The target is the protein component of bacterial ribonuclease P, with the sequence: MRGAFSFPRGERLLRRTEFVNVNRSGKHRHMRHFIAVSGKNELGITRLGVTASRKVGNAVRRNRAKRLIREFYRLHKACFPKGVDIVVIAKKGAGYLNYHEAEKELEKIVA

The starting design is a helical minibinder of 67 residues, with the sequence: DERRAQDLIDDIYDLQSEVIEAGLDLDRFHADVMGGEPYNVIYNMSPAQLEEVIRRYRRELARRLAA

Folding the sequences together gives this model.
């Protein structure tokens, strides 16, 4: 039960080369305040990388945007495709969204 | 150079959001501006190439908003 709503280190993309590889080869899905890029992995699990454009704003706004993405992942983890690496990029304006607004956009990832 | 390229990519993301906010189909807009090249190509471009992408995006968006 706790694992269903967690974001452990093994489910994270942390290295820059991993982000770059997904961006260069993955399928792009564009939303108003986010971009999701998905590439297959050989791990059988979902891994999530979270980044924010510098245009999102200061550190407070960027951290909020990232938190919204991580919260969405934690709450919808069972619906995420397995065996993929996903990079979600927050764009300008994302740091001003509430969770419901972010969820409406991010649902495209699991649809 | 790498930092400059990322700043320009961030600018392209903003323009893509502006296209969406204008009610346009971004996939079609991108294909028209970029001659059918996929979104991924920007991650292999030099700063000069990225500046040209930005110029094309801005020109086409302005043209469609004026119409």
């Amino acid at each position: 039960m706790r694992g269903a709503f967690s974001f452990p280190r093994g489910e994270r993309l942390l290295r820059r080369t991993e982000f770059v590889n997904v961006n260069r080869s993955g399928k792009h899905r564009h939303m108003r305040h986010f971009i999701a890029v998905s590439g297959k992995n050989e791990l059988g699990i979902t891994r999530l990388g979270v980044t924010a454009s510098r245009k999102v704003g200061n550190a407070v706004r960027r951290n909020r945007a990232k938190r919204l993405i991580r919260e969405f992942y934690r709450l919808h983890k069972a619906c995420f495709p397995k065996g993929v690496d996903i990079v979600v990029i927050a764009k300008k304006g994302a740091g001003y969204l509430n969770y419901h607004e972010a969820e409406k956009e991010l649902e495209k990832i699991v649809a | 150079d790498e930092r400059r390229a990322q700043d320009l990519i961030d600018d392209i993301y903003d323009l893509q959001s502006e296209v969406i906010e204008a009610g346009l189909d971004l996939d079609r807009f991108h294909a028209d501006v970029m001659g059918g090249e996929p979104y991924n190509v920007i991650y292999n471009m030099s700063p000069a190439q990225l500046e040209e992408v930005i110029r094309r995006y801005r020109r086409e968006l302005a043209r469609r908003l004026a119409a």

The site on the target is rich in basic side chains, among them Arg24, Arg54 and Lys55 in helices and Arg32, Lys91 and Lys92 in loops. Its strands contribute the rings of His28 and His30 and the nonpolar side chains of Ile35 and Ile89. All structures and binding effects described here are computed, and would need to be confirmed by experiment. Each trial mutates the best design so far, called the reference, and is compared with it.

## Trial 1: Ser17Tyr

With Ser17Tyr in place, predicted binding falls sharply. Ser17, in the binder's first helix, hydrogen bonds to the target's Lys91 and to the backbone of its Arg32. The tyrosine variant cannot be placed reliably on the target, possibly because so large a ring does not fit where a small hydroxyl approaches the backbone.

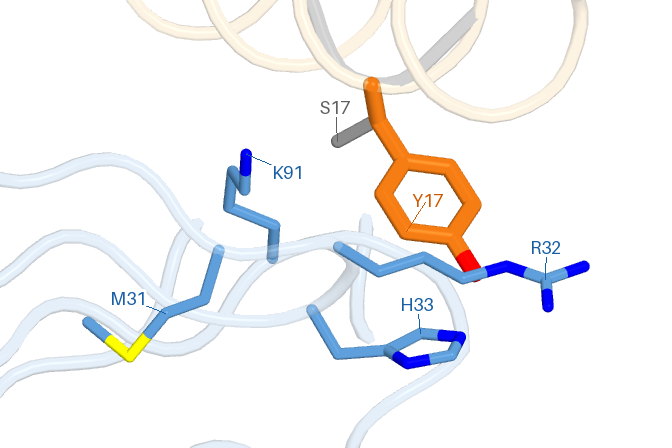
Ser17Tyr laid onto the reference pose, with the old side chain gray, the new one orange, and target Met31, Arg32, His33 and Lys91 blue. The close-ups each come from a single predicted structure, whose polar contacts are dashed; some don't hold up in repeat predictions, and the text doesn't count them.

## Trial 2: Asn44Asp

Our calculations indicate that Asn44Asp favors complex formation. In the binder's third helix, Asn44 hydrogen bonds to target Arg24, whereas aspartate rests against that arginine and forms a salt bridge. The two side chains are nearly the same size, so the added negative charge is the likely source of the gain. This variant becomes the reference.

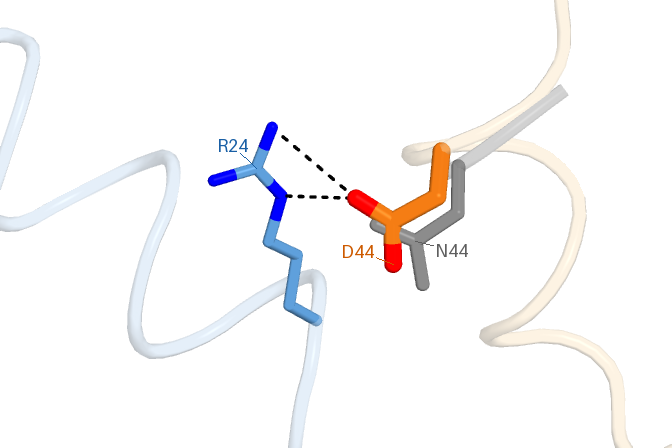
Asn44Asp beside target Arg24.

## Trial 3: Tyr13Leu

Much weaker binding is computed for Tyr13Leu. Tyr13, in the first helix, lies against target Ile35, Ile89 and Lys91, and its replacement leaves no dependable model of the complex. Since leucine is also hydrophobic, this patch appears to need something more, such as the reach and flat face of tyrosine.

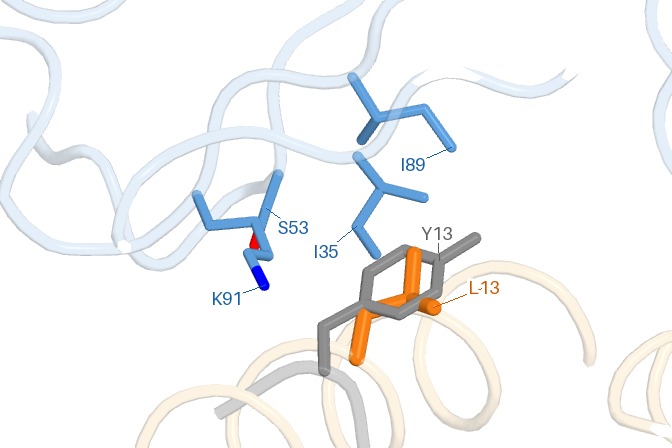
Tyr13Leu among target Ile35, Ser53, Ile89 and Lys91.

## Trial 4: Tyr39Ser

With Tyr39Ser in the third helix, modelled binding drops steeply. The binder's Tyr39 packs against target His28 and His30, while the serine variant has no well-defined binding mode. Serine keeps a hydroxyl but lacks the ring, and is presumably too short to cover the histidines.

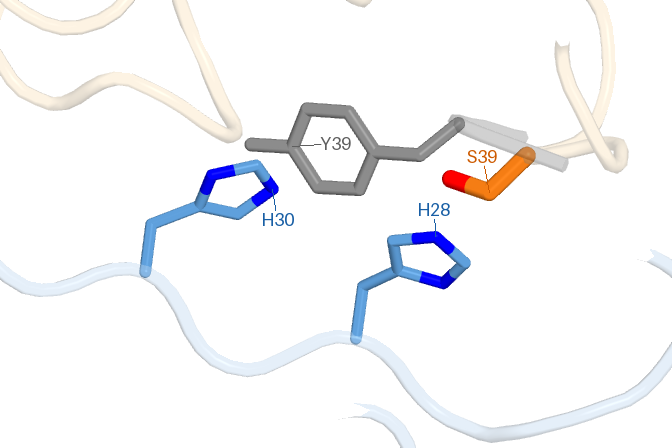
Tyr39Ser laid onto the reference pose, with target His28 and His30.

## Trial 5: Asp10Thr and Asp44Thr

The calculations indicate that Asp10Thr and Asp44Thr together disfavor complex formation. Asp10, in the first helix, contacts target Ser53 and hydrogen bonds to the backbone of Arg54; Thr10 lies against target Ala52 and Ser53 without that bond. Thr44 gives up the salt bridge to target Arg24 and only grazes Arg16 and Val20. The binder also sits differently, and the loss cannot be assigned to either mutation.

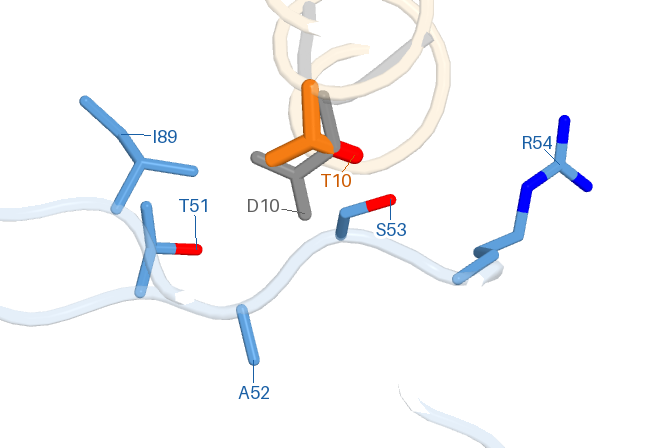
Asp10Thr, with the old binder laid onto the new pose, near target Thr51, Ala52, Ser53, Arg54 and Ile89.

## Trial 6: Asp10Tyr

For Asp10Tyr, the computed result is far weaker binding. No trustworthy pose emerges, so the new contacts are unknown. A bulky, neutral ring is probably a poor substitute for the carboxylate that accepts a hydrogen bond from the backbone of target Arg54.

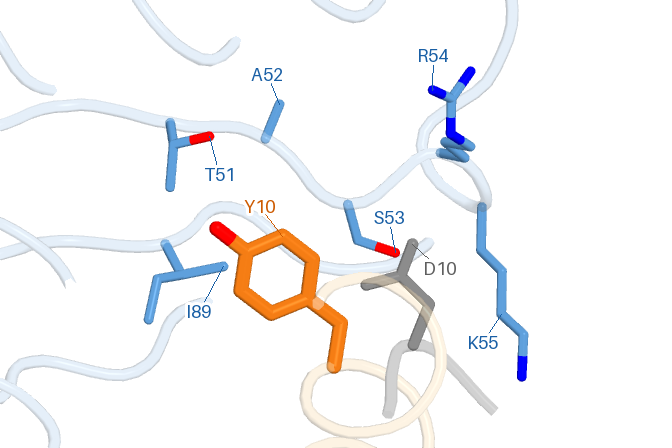
Asp10Tyr with target Thr51, Ala52, Ser53, Arg54, Lys55 and Ile89.

## Trial 7: Asp7Trp and Asp10Tyr

With Asp7Trp and Asp10Tyr both in place, predicted binding falls far below that of the reference. The first helix loses the acid that pairs with target Arg54 and the acid that bonds to its backbone, and the binder's placement becomes uncertain. Asp10Tyr alone is already very damaging, so little can be inferred about the tryptophan.

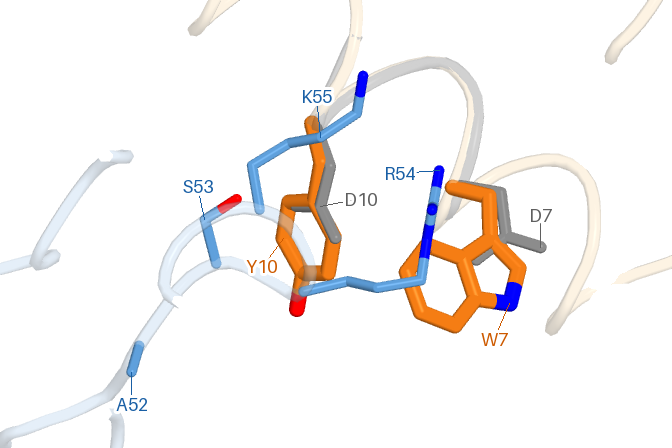
Asp7Trp and Asp10Tyr laid onto the reference pose, with target Ala52, Ser53, Arg54 and Lys55.

## Trial 8: Asp7Arg and Asp11Thr

Our calculations indicate that Asp7Arg with Asp11Thr makes the complex less favorable. In the reference, these first-helix aspartates form salt bridges with target Arg54 and Lys55, respectively. Arg7 instead brings a positive charge close to Arg54, and Thr11 scarcely reaches Lys55. Both repulsion and lost attraction may contribute, but the trial does not separate them.

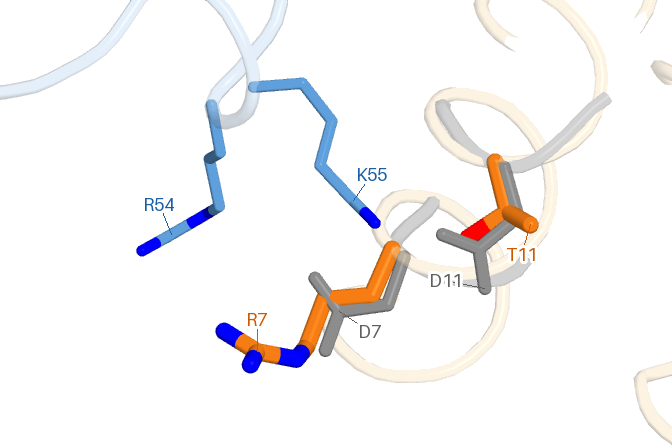
Asp7Arg and Asp11Thr beside target Arg54 and Lys55.

## Trial 9: Tyr13His and Asp44Ser

Weaker binding is computed for Tyr13His combined with Asp44Ser. His13 keeps contact with target Ile35 and Lys91 but not Ile89, and Ser44 merely brushes target Arg24. Elsewhere, binder Asp10 loses its bond to the target backbone, while binder Tyr43 gains packing against target His28 and a hydrogen bond from its own backbone to Arg24. The smaller ring, the missing charge or both could be responsible.

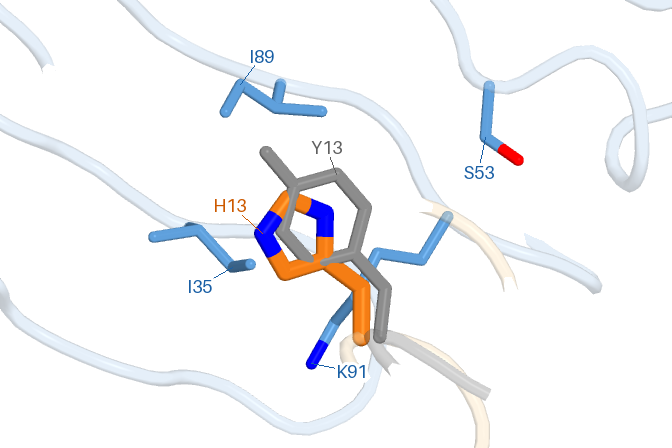
Tyr13His among target Ile35, Ser53, Ile89 and Lys91.

## Trial 10: Ile20Val

With Ile20Val in the first helix, predicted binding declines greatly. Ile20 makes only glancing contact with target His30, Met31 and Lys91, yet shortening it by one carbon leaves no reliable pose. These light contacts do not explain so large an effect.

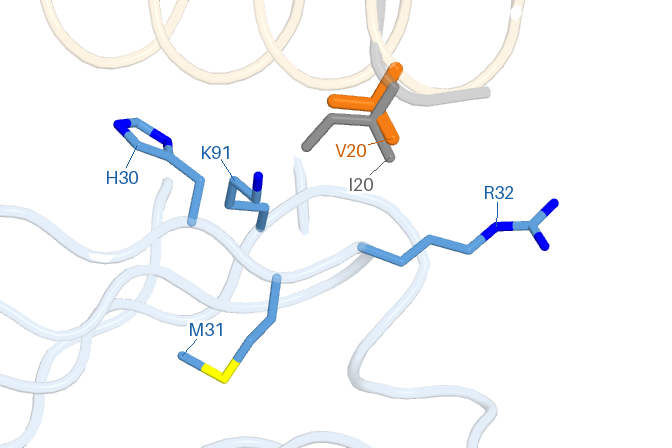
Ile20Val near target His30, Met31, Arg32 and Lys91.

## Trial 11: Asp10His

The calculations indicate that Asp10His strongly disfavors complex formation. As with tyrosine at this position, the binder cannot be positioned with confidence. The two results suggest that a largely uncharged ring cannot reproduce the fit of aspartate against target Ser53 and the Arg54 backbone.

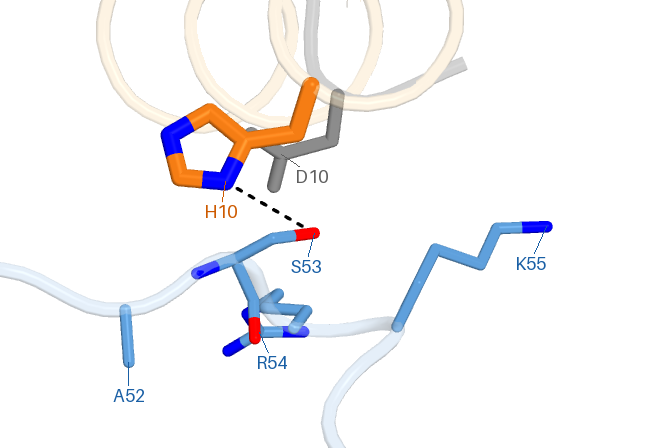
Asp10His with target Ala52, Ser53, Arg54 and Lys55.

## Trial 12: Tyr39Gln

For Tyr39Gln, computed binding is much weaker. Gln39 still lies against target His28 but no longer against His30. Binder Gln16 and Tyr43 gain packing with target His30 and His28, respectively, but binder Tyr13 loses its packing with target Lys91, and Ser17 its bond to the target backbone. Together with Tyr39Ser, this points to a need for a ring broad enough to span both histidines.

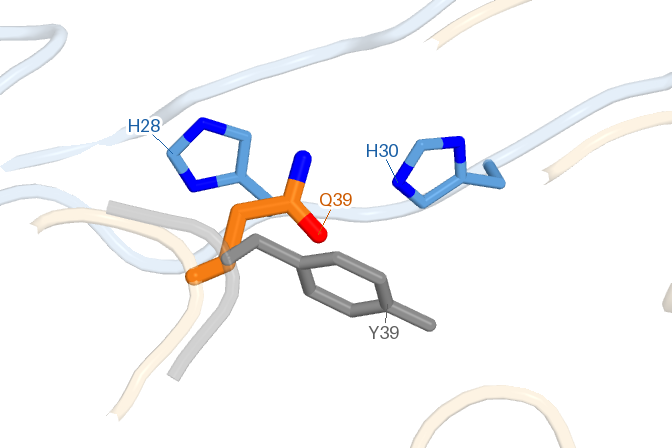
Tyr39Gln beside target His28 and His30.

## Trial 13: Asp7Ser and Asp10Glu

With Asp7Ser and Asp10Glu in place, predicted binding rises. Glu10 preserves the contact with target Ser53 and the bond to the Arg54 backbone, consistent with a preference for a carboxylate here. Ser7 gives up the salt bridge to Arg54 and makes no lasting contact, and binder Tyr43 loses its hydrogen bond to target His28. The contacts therefore do not account for the gain, and neither mutation can be credited alone. Both join Asn44Asp in the new reference.

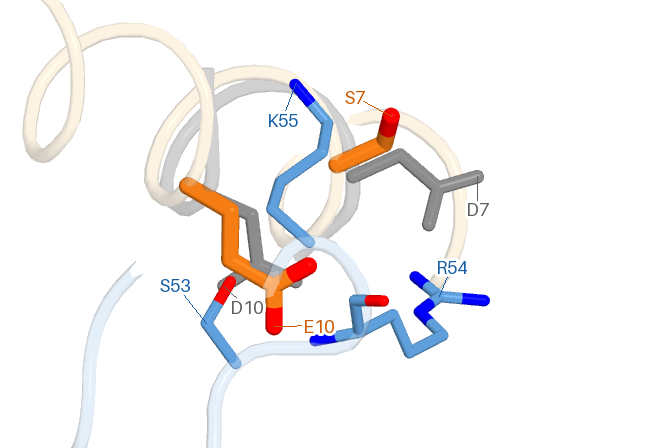
Asp7Ser and Asp10Glu with target Ser53, Arg54 and Lys55.

## Trial 14: Leu26Phe

Our calculations indicate that Leu26Phe, in the second helix, makes complex formation far less favorable. Both side chains rest on target His30, and binder Gln16 even gains packing and a hydrogen bond with that histidine. The larger, more rigid ring may be hard to accommodate, but the contacts reveal no cause.

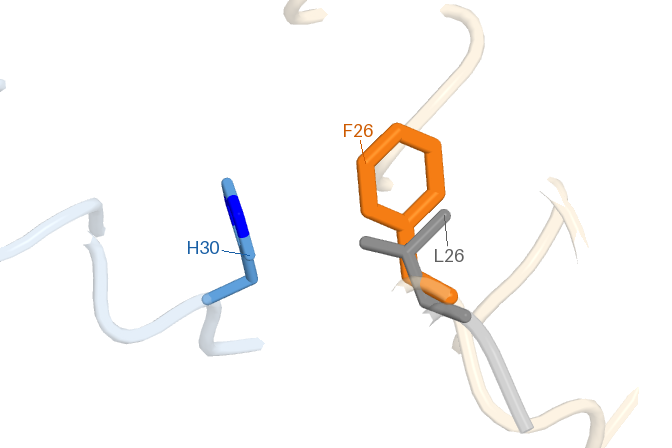
Leu26Phe beside target His30.

## Trial 15: Glu21Gln

Weaker binding is computed for Glu21Gln. Glu21, in the first helix, lies along target Arg32 and forms a salt bridge with it. Glutamine keeps the packing but offers a neutral hydrogen bond instead. With shape nearly unchanged, charge again seems to be what matters opposite an arginine, as in Asn44Asp.

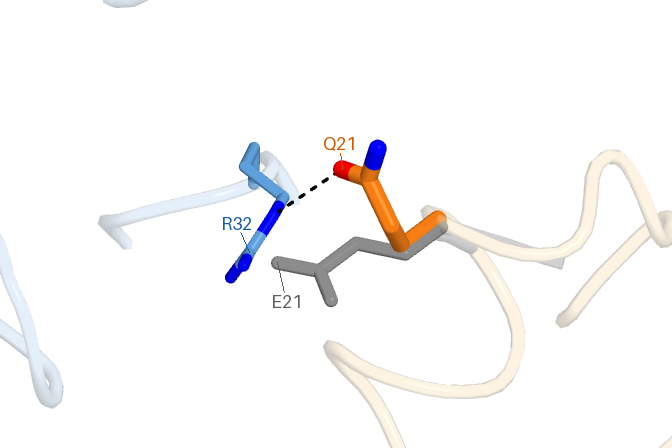
Glu21Gln beside target Arg32.

## Trial 16: Asp44Gln

With Asp44Gln in place, modelled binding falls. The salt bridge to target Arg24 gives way to a marginal contact, and binder Glu10 loses its bond to the target backbone. New hydrogen bonds from binder Gln16 and Tyr43 to target His30 and His28 apparently do not compensate. This single mutation strengthens the case for an acid at position 44.

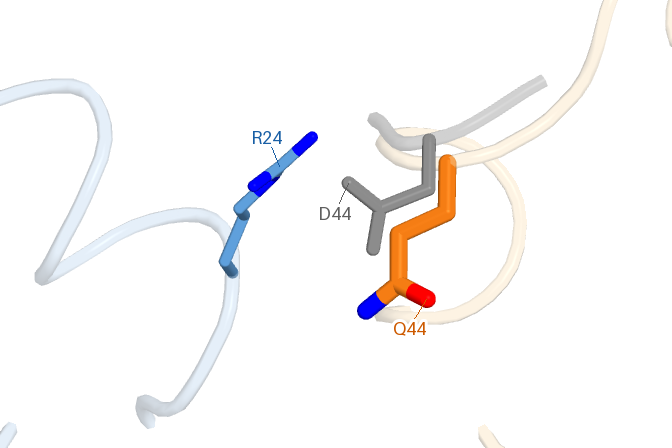
Asp44Gln beside target Arg24.

## Trial 17: Ser7Trp and Tyr43Gln

The calculations indicate that Ser7Trp and Tyr43Gln together heavily disfavor the complex. In the reference, Ser7 has no persistent partner, while Tyr43, in the third helix, leans on target Asn23. The variant yields no credible pose, which could reflect added bulk at position 7, the loss of the ring at 43, or both.

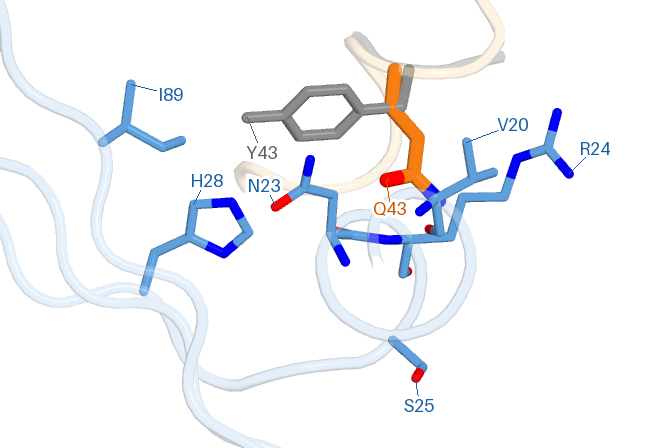
Tyr43Gln laid onto the reference pose, with target Val20, Asn23, Arg24, Ser25, His28 and Ile89.

## Trial 18: Gln16Gly

For Gln16Gly, the computed result is tighter binding. Gln16, in the first helix, only skims target His30 and Ile35, and glycine makes no stable contact. Binder Asp14 trades its salt bridge with target Lys55 for a hydrogen bond to the backbone of Lys92, and binder Tyr43 regains its bond to target His28. Glycine usually destabilizes a helix, but removing the side chain may let neighboring residues settle more favorably. The mutation is carried forward into the reference.

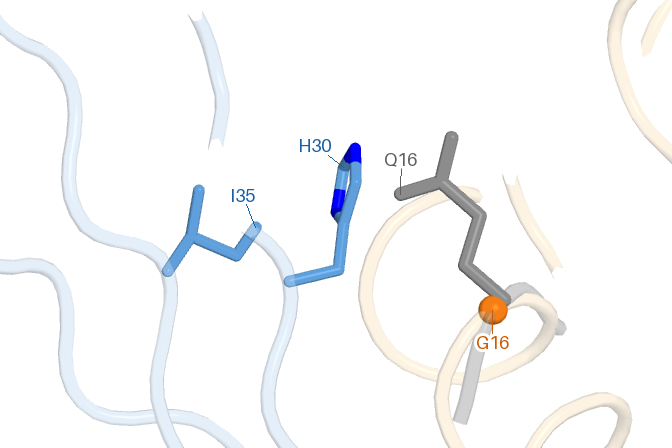
Gln16Gly near target His30 and Ile35.

## Trial 19: Tyr13Glu

With Tyr13Glu in place, predicted binding drops sharply. The ring that covers target Ile35, Ile89 and Lys91 is gone, and no bound arrangement can be assigned with confidence. Although glutamate could in principle pair with the lysine, it probably suits the isoleucines poorly and, like leucine and histidine, lacks the breadth of tyrosine.

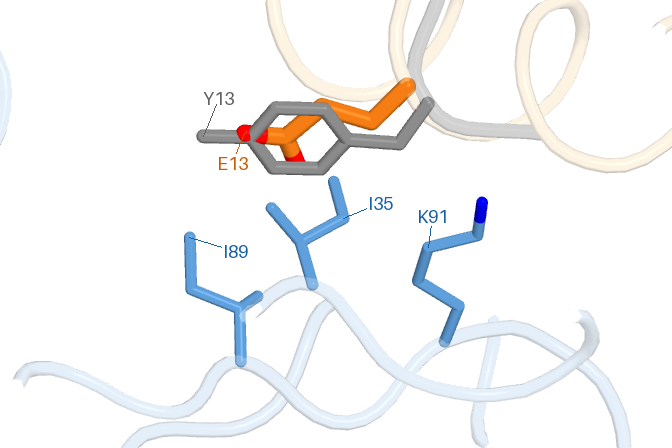
Tyr13Glu among target Ile35, Ile89 and Lys91.

## The final design and the target's preferences

The best design overall is that of trial 18, which carries Asp7Ser, Asp10Glu, Gln16Gly and Asn44Asp. It is predicted to bind far better than the starting design, and its interface is modelled with confidence.

Its sequence is: DERRAQSLIEDIYDLGSEVIEAGLDLDRFHADVMGGEPYNVIYDMSPAQLEEVIRRYRRELARRLAA

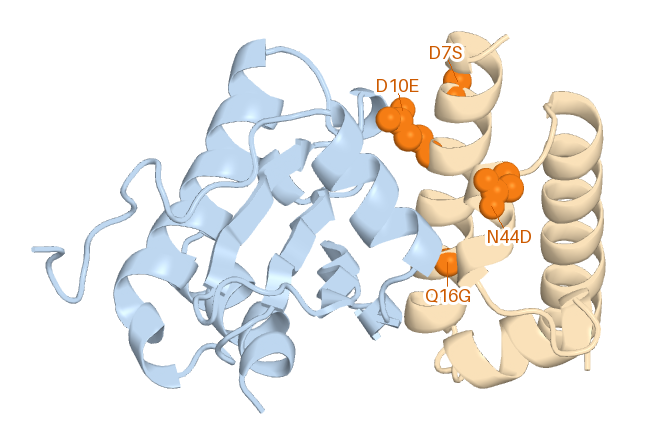
The final complex, with the target pale blue, the binder pale orange and the side chains that differ from the start as orange spheres.

The predictions favor a binder that places acids at particular points on this basic surface: Glu21 against target Arg32, Asp44 against target Arg24, and a carboxylate at position 10 against the backbone of target Arg54. Binder Asp11 pairs with target Lys55, though its contribution is not isolated. The acid at position 7 can be spared, at least alongside Glu10.

The predictions also favor tyrosines over the target's strands, with Tyr13 on Ile35 and Ile89 and Tyr39 across His28 and His30. Binder Tyr43 lies on target Asn23, Arg24 and His28 but is never changed alone, and binder Asn40, which bonds to the nearby target backbone, is untested. Around target His30 to Arg32, size appears to matter closely, with glycine preferred at binder position 16, serine at 17, isoleucine at 20 and leucine at 26. The changes to avoid are rings at 10, 17 and 26, smaller side chains at 13, 20 and 39, and neutral replacements for the acids at 21 and 44.